# Fitting a minibinder to a bacterial ester cyclase

The site on this bacterial ester cyclase mixes greasy side chains with polar and charged ones across strands and loops. How can a helical binder cover the former without stranding the latter, away from water and without partners?

Target sequence: MTHEENPKQTALNWAVAYNRHDPDEAAALYSDLVTNVQLPWANAVHGREAMRSTFVKVFEAFPDIKVEVENVFGEGPWVTVEWRFKGTMAGEFAGHPPNNSRFEMRGCEVFQVTGGKIVAQRGYWDKATMFAQLSINGDC

Starting binder: SEEEAKERYARKLLRRGEELLERGAPAEDIATYLAAVQNASEYKLSEELVRIFERVREALRERAPPGYDVDAFGFDEALERMRERARR

Co-folded model of the target and the binder:
Amino acid sequence: MTHEENPKQTALNWAVAYNRHDPDEAAALYSDLVTNVQLPWANAVHGREAMRSTFVKVFEAFPDIKVEVENVFGEGPWVTVEWRFKGTMAGEFAGHPPNNSRFEMRGCEVFQVTGGKIVAQRGYWDKATMFAQLSINGDC
Amino acid sequence: SEEEAKERYARKLLRRGEELLERGAPAEDIATYLAAVQNASEYKLSEELVRIFERVREALRERAPPGYDVDAFGFDEALERMRERARR
Repeated sequence: MTHEENPKQTALNWAVAYNRHDPDEAAALYSDLVTNVQLPWANAVHGREAMRSTFVKVFEAFPDIKVEVENVFGEGPWVTVEWRFKGTMAGEFAGHPPNNSRFEMRGCEVFQVTGGKIVAQRGYWDKATMFAQLSINGDC
Repeated sequence: SEEEAKERYARKLLRRGEELLERGAPAEDIATYLAAVQNASEYKLSEELVRIFERVREALRERAPPGYDVDAFGFDEALERMRERARR
């Protein structure tokens, strides 16, 4: 066990949990007070349990989802991860039935970490690109 | 309304931050509540709540142990946005 909390390591652990498809491991990284804003979605997600449910839904929609960390940098409690996500739509996603299409795209995730827990997360990525790759419309 | 719900939530968080400050809780615990308000409020707080945020942030900075960089959270920048929006 390290003697210091490292916000970069917390953000990297987020990617590890994602690739293990373990919603409990992923949720454990979050404060109960977290606010997660994904720019493509209308509604923020608040709280650890809501985050766990979000992970469950993602892993059901894309059972092979994988994230690659391309860059990570931070200062103080803030971390930015440039990522590449890819997956196959093998489950229901955004109100659409599975169609086995694939997506692969880059994006950016900003984290604020205090006490070794994520208290803020902001996802910046292109919904239109993802939906075009998945052959679904963006009416959601 | 959604705005009323967000304000009630921010007030609850700020009151808990005040309680932690009064009982001498670790600076990290208090900072967590300020960070939560910063991130959930979209800087849209009543003047009353902005003053509470400012008061807790000032006390936290004065009492934080050496090496705990309260300024790195961006609370001063958030406070400026909160003040500007409260005047609109």

All structures and binding outcomes here are a model's computed estimates, not measurements. Every edit is to the binder, and each design is compared with the reference, the best design so far.

## Design 1

Problem: Binder Glu28 hydrogen-bonds to the backbone of target Gly115, Ala72 bonds through its backbone to target Trp78, and Phe73 rests on target Pro77 and Thr114. After E28D, A72D and F73Y, is binding predicted to improve?

Solution: No, it is predicted to weaken, so the reference stays. Asp72 meets target Gly76, while Tyr73 adds target His3 and takes over the Trp78 bond. Asp28 touches Gly115 without bonding, perhaps for lack of reach.

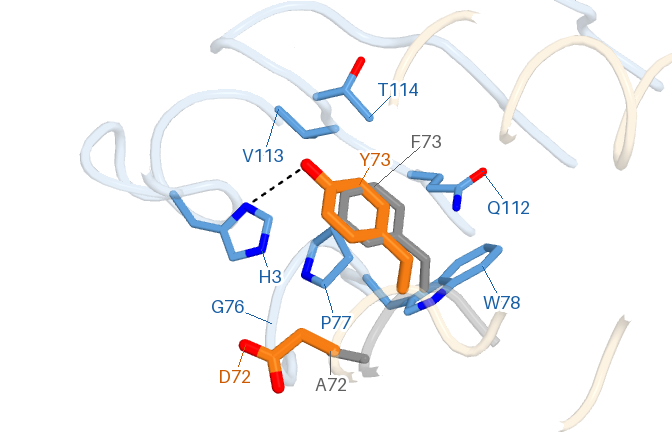
F73Y and A72D near target Gly76, Pro77 and Trp78, with old side chains gray, new ones orange and target residues blue. Here and below, any dashes link polar atoms that lie close in one sampled model; some don't hold up in repeat predictions, and the text doesn't count them.

## Design 2

Problem: Binder Ala35 sits against target Val119, Tyr68 grazes target Thr114, and Phe73 covers target Pro77 and Thr114. Would A35T, Y68I and F73I strengthen the modelled grip?

Solution: No, it weakens greatly, and no reliable pose emerges. Branched threonine may crowd Val119, or the loop may miss its rings.

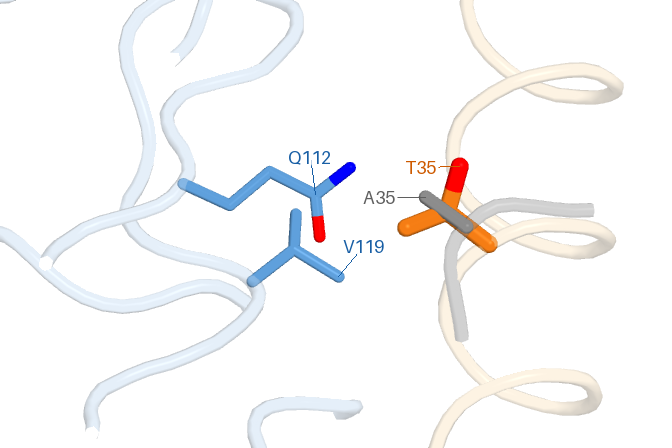
A35T beside target Gln112 and Val119.

## Design 3

Problem: Binder Leu13 brushes target Leu33, Ala36 lies against it, and Phe73 meets target Pro77 and Thr114. What do L13S, A36L and F73A do to predicted binding?

Solution: They weaken it sharply, leaving the placement uncertain. Two edits remove hydrophobic surface, while Leu36 may overfill a close contact.

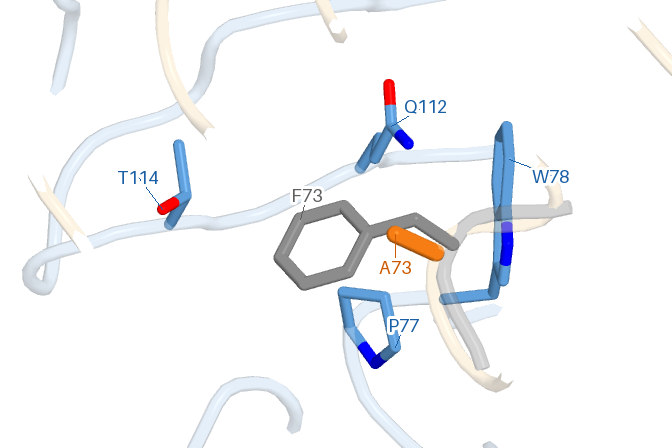
F73A, overlaid on the earlier pose, near target Pro77 and Thr114.

## Design 4

Problem: In binder helix 1, Tyr9 skims target Leu33, while Ala10 and Arg16 make no lasting contact. After Y9F, A10H and R16K, is the binder expected to attach better?

Solution: Yes, and this becomes the reference. Phe9 packs against target Leu33 and His46, Lys16 grazes Leu33, and His10 stays clear. Binder Glu2 gains a hydrogen bond to target Asn43, and Lys12 a salt bridge and backbone bond to target Asp32. Binder Tyr33's packing and Ala72's bond fade. Removing the hydroxyl may let the ring settle closer, though no edit is tested alone.

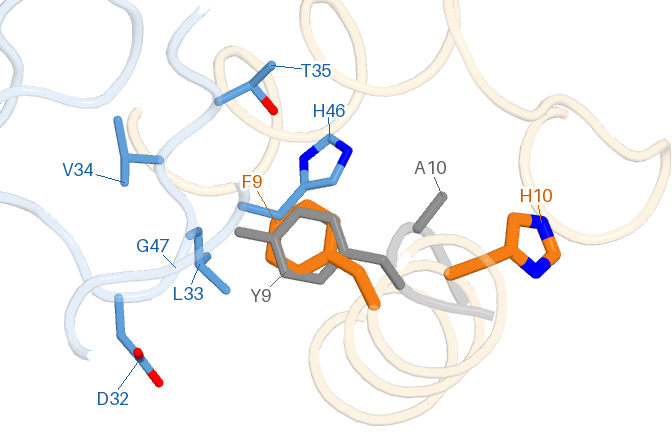
Y9F and A10H near target Leu33 and His46, with the old binder overlaid on the new pose.

## Design 5

Problem: Binder Lys6 grazes target His46, Tyr33 grazes target Leu33, and Ala31 has no stable contact. Would K6R, A31V and Y33V tighten the predicted grip?

Solution: No, it loosens drastically, with no dependable pose. Such faint original contacts do not explain the loss.

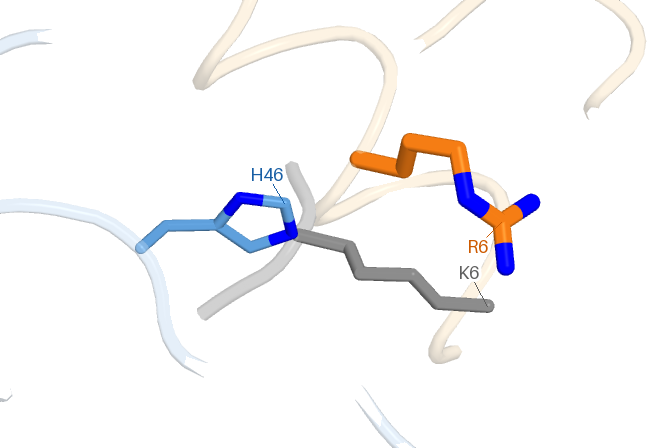
K6R, overlaid on the earlier pose, beside target His46.

## Design 6

Problem: In the binder, Leu21 and Asp29 lack steady target contacts, and Ala35 touches target Val119. What do L21I, D29E and A35D do to computed binding?

Solution: They weaken it greatly. Asp35 hydrogen-bonds to target Gln112 and binder Tyr43 reaches target His46, but binder Lys12 loses its backbone bond and Glu28 leaves target Gly115. Partly burying a charge may cost more than the new bond repays.

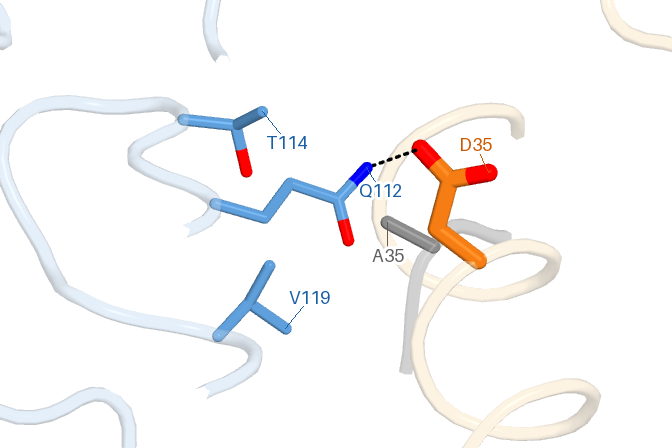
A35D among target Gln112, Thr114 and Val119.

## Design 7

Problem: Binder Glu28 and Thr32 hydrogen-bond to target Gly115 and Thr114 respectively, and Phe73 rests on target Pro77 and Thr114. After E28Y, T32Y and F73R, is attachment predicted to improve?

Solution: No, it is far poorer, without a trustworthy pose. Bulky rings probably cannot reproduce those close hydrogen bonds.

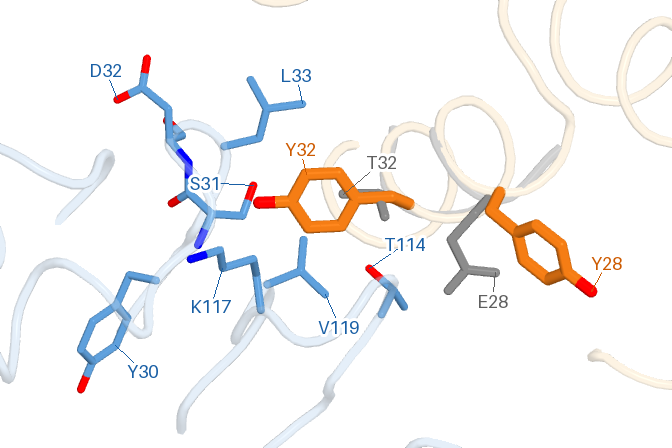
T32Y and E28Y, overlaid on the earlier pose, near target Leu33, Thr114 and Val119.

## Design 8

Problem: Binder Arg11, Ala31 and Tyr68 have no steady hold on the target. Would R11E, A31V and Y68F strengthen the modelled grip?

Solution: Yes, and all three enter the reference. Only Val31 reaches the target, brushing Thr114. Binder Glu2 adds packing against target Asn43, while Glu28 loses its hydrogen bond and Phe73 leaves target Pro77. These contacts hardly explain the gain, but A31V alone is unlikely to account for design 5.

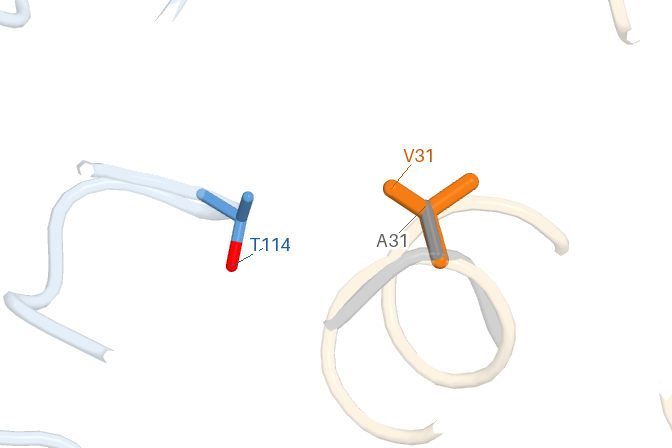
A31V beside target Thr114.

## Design 9

Problem: Binder Ile30 makes no lasting contact, Tyr33 skims target Leu33, and Ala36 packs against it. What do I30L, Y33V and A36G do to predicted binding?

Solution: Nothing notable, so the reference stays. Gly36 only grazes Leu33, but binder Val33, Lys12 and Leu13 close around it, perhaps compensating. Lys12 loses its backbone bond, and binder Asn39 leaves target Ala120.

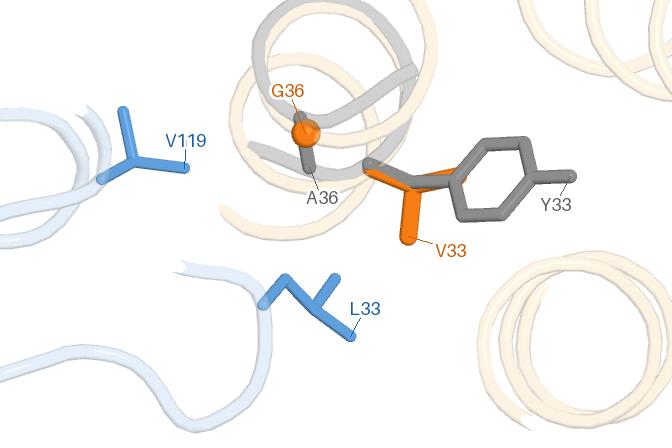
A36G and Y33V near target Leu33 and Val119.

## Design 10

Problem: Binder Phe9 covers target Leu33 and His46, Asn39 hydrogen-bonds to target Gln112 and Arg122, and Tyr43 lies on target Thr35, Val37 and Ala44. After F9E, N39R and Y43W, is the binder expected to attach better?

Solution: No, far less well, and its position is unresolved. Plausibly, glutamate suits the greasy contact poorly, arginine repels Arg122, or tryptophan is too large.

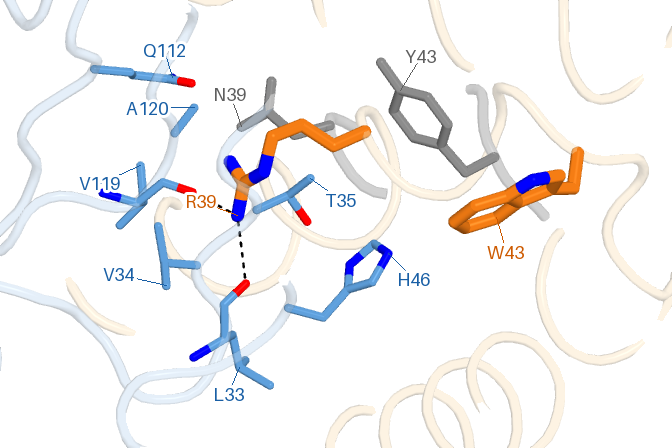
N39R and Y43W near target Thr35, His46 and Gln112.

## Design 11

Problem: Binder Glu2 bonds to target Asn43, Tyr33 grazes target Leu33, and Ala35 lightly meets target Gln112 and Val119. Would E2D, Y33F and A35V firm up the predicted grip?

Solution: No, it weakens greatly. Asp2 and Phe33 preserve their contacts, and Val35 packs more fully. Yet binder Lys12 loses its backbone bond, and Tyr43 trades target Thr35 and Val37 for His46. Valine may wedge the helix out of place.

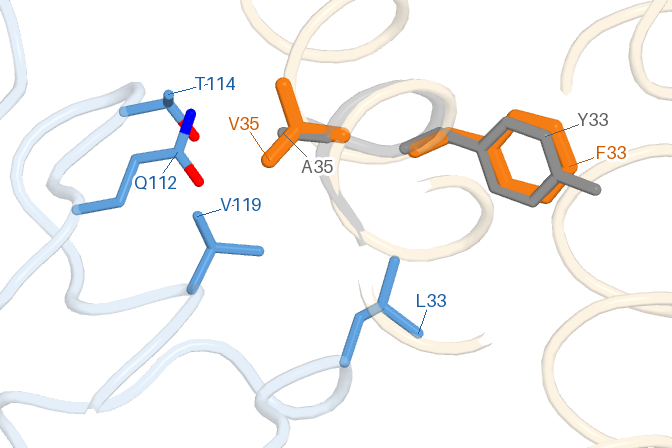
A35V and Y33F near target Leu33, Gln112 and Val119.

## Design 12

Problem: Binder Phe9 lies on target Leu33 and His46, Glu28 on target Gly115, and Tyr33 just reaches Leu33. What do F9I, E28Q and Y33V do to computed binding?

Solution: They weaken it severely, leaving no credible pose. Design 9 tolerates Y33V, so suspicion falls on the lost ring or the lost charge.

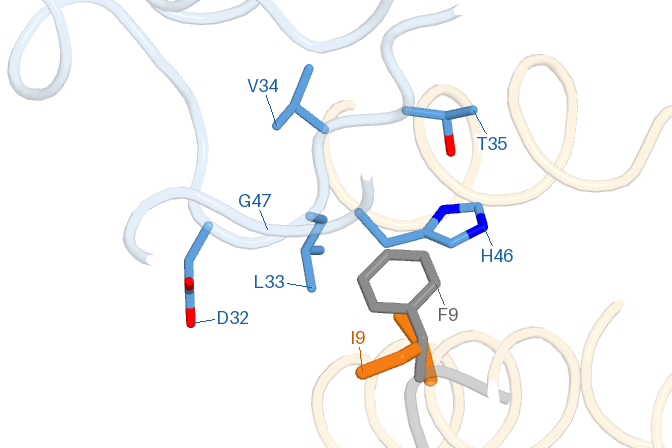
F9I, overlaid on the earlier pose, near target Leu33 and His46.

## Design 13

Problem: Binder Glu2 bonds to target Asn43, Glu28 touches target Gly115, and Ala40 brushes target Thr35. After E2P, E28D and A40V, is attachment predicted to improve?

Solution: No, it is about as before, and the reference stays. Pro2 touches Asn43 without bonding, Asp28 eases away from Gly115, Val40 also grazes target His46, and binder Tyr43 leaves target Ala44. The Asn43 bond therefore seems dispensable.

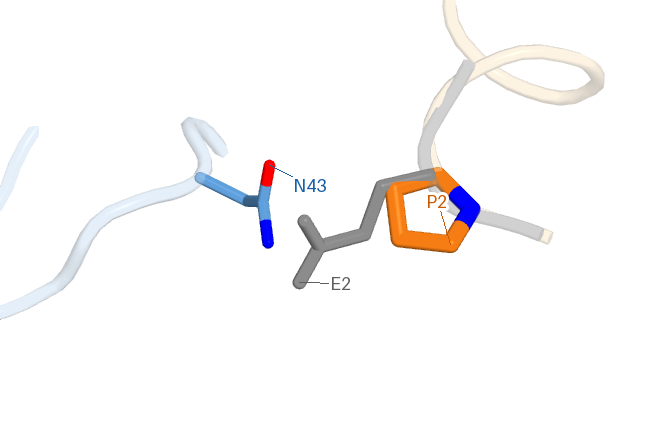
E2P beside target Asn43.

## Design 14

Problem: Binder Phe9 and Ala36 share target Leu33, and Tyr43 covers target Thr35, Val37 and Ala44. Would F9E, A36S and Y43L strengthen the modelled grip?

Solution: No, it is much weaker, with no settled pose. Removing both rings and placing polar groups beside Leu33 probably undermines hydrophobic packing.

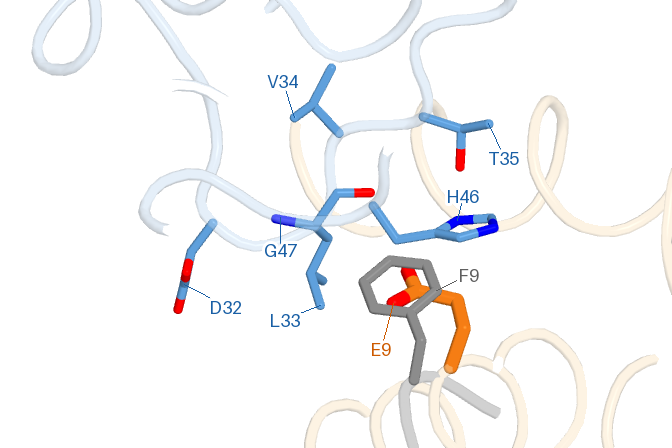
F9E near target Asp32, Leu33 and His46.

## Design 15

Problem: Binder Glu2 bonds to target Asn43, Leu13 skims target Leu33, and Glu28 meets target Gly115. What do E2M, L13I and E28K do to predicted binding?

Solution: They weaken it greatly, and no reliable pose remains. Since position 2 tolerates proline, the charge reversal or isoleucine's branching near the backbone seems likelier to matter.

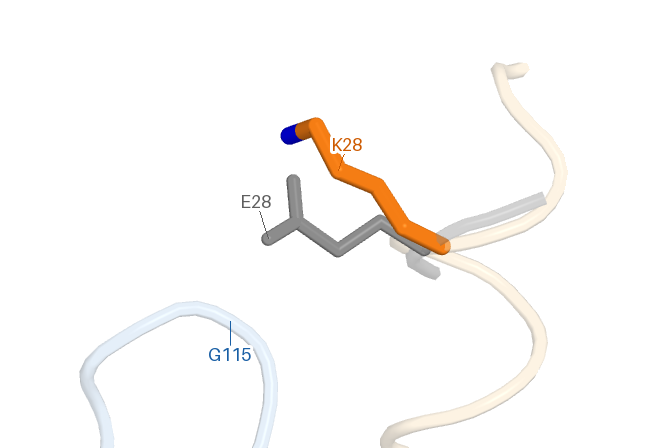
E28K, overlaid on the earlier pose, beside target Gly115.

## Design 16

Problem: Binder Lys6 and Leu13 graze target His46 and Leu33 respectively, and Thr32 hydrogen-bonds to target Thr114. After K6Q, L13W and T32L, is the binder expected to attach better?

Solution: No, much less well, with its placement in doubt. Leucine lacks threonine's bonding hydroxyl, and tryptophan may crowd the helices.

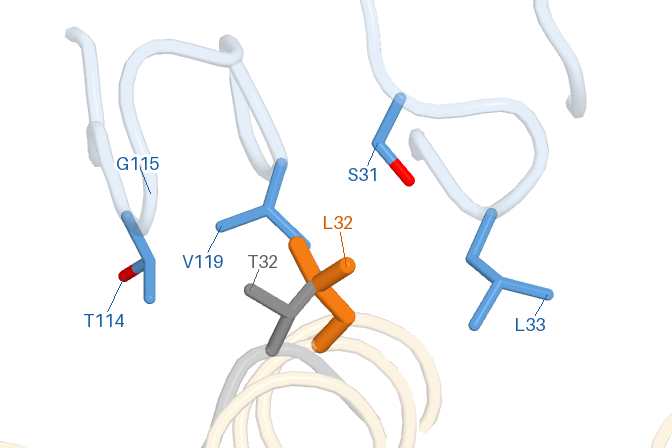
T32L near target Leu33, Thr114 and Val119.

## Design 17

Problem: Binder Ala35 lightly touches target Gln112 and Val119, while Arg83 and Ala86 in helix 4 have no steady contact. Would A35L, R83Y and A86L tighten the computed grip?

Solution: No, it slackens sharply, without a convincing pose. Every enlargement of position 35 accompanies a large predicted loss, suggesting little room there.

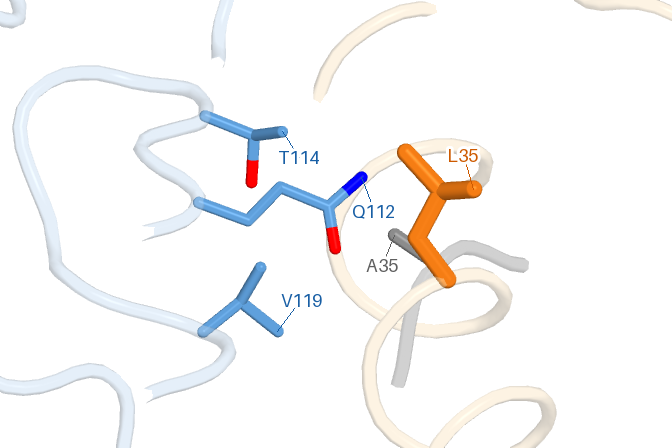
A35L, overlaid on the earlier pose, among target Gln112, Thr114 and Val119.

## Design 18

Problem: Binder Ala36 rests on target Leu33, Asn39 bonds to target Gln112 and Arg122, and Ala40 brushes target Thr35. What do A36S, N39S and A40N do to predicted binding?

Solution: They weaken it greatly, leaving the pose uncertain. Ser39 is probably too short to bridge both partners, and the alanine replacements add polarity at close quarters.

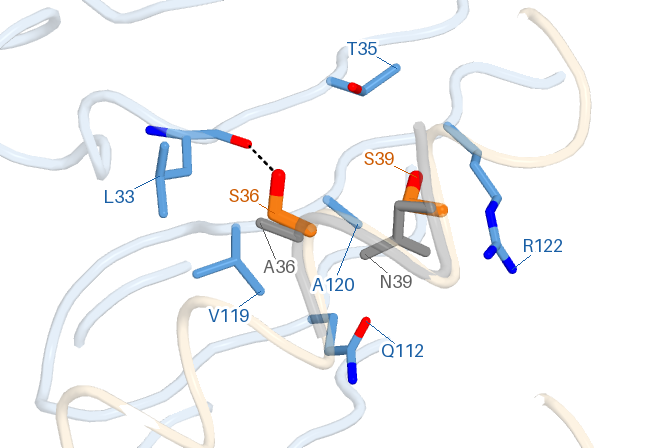
N39S and A36S near target Leu33, Gln112 and Arg122.

## What this target wants

Design 8 is the best overall, carrying Y9F, A10H, R16K, R11E, A31V and Y68F. It has a confidently modelled interface and is predicted to bind far better than the start.

Final binder: SEEEAKERFHEKLLRKGEELLERGAPAEDIVTYLAAVQNASEYKLSEELVRIFERVREALRERAPPGFDVDAFGFDEALERMRERARR

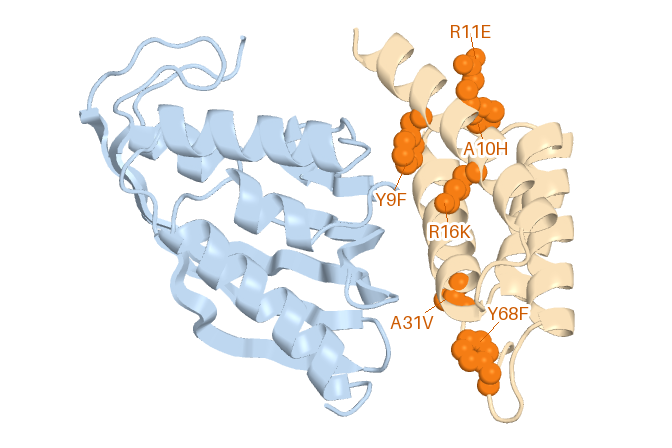
The final complex, with the target pale blue, the binder pale orange and the changed side chains as orange spheres.

The predictions favor rings on the binder over the target's greasy patches: Phe9 on Leu33 and His46, and Tyr43 on Thr35, Val37 and Ala44. They favor compact polar groups along binder helix 2, with Thr32 bonding to target Thr114 and Asn39 to target Gln112 and Arg122. Binder Lys12 supplies a positive partner for target Asp32, and an acidic residue at 28 suits the edge by target Gly115. Binder Glu2, at target Asn43, appears more replaceable.

They also favor small side chains at binder positions 35 and 36, facing target Val119 and Leu33. Avoid enlarging those, putting charge at position 9, or sacrificing the bonds at 32 and 39. Because the edits always come in groups, each preference remains an inference.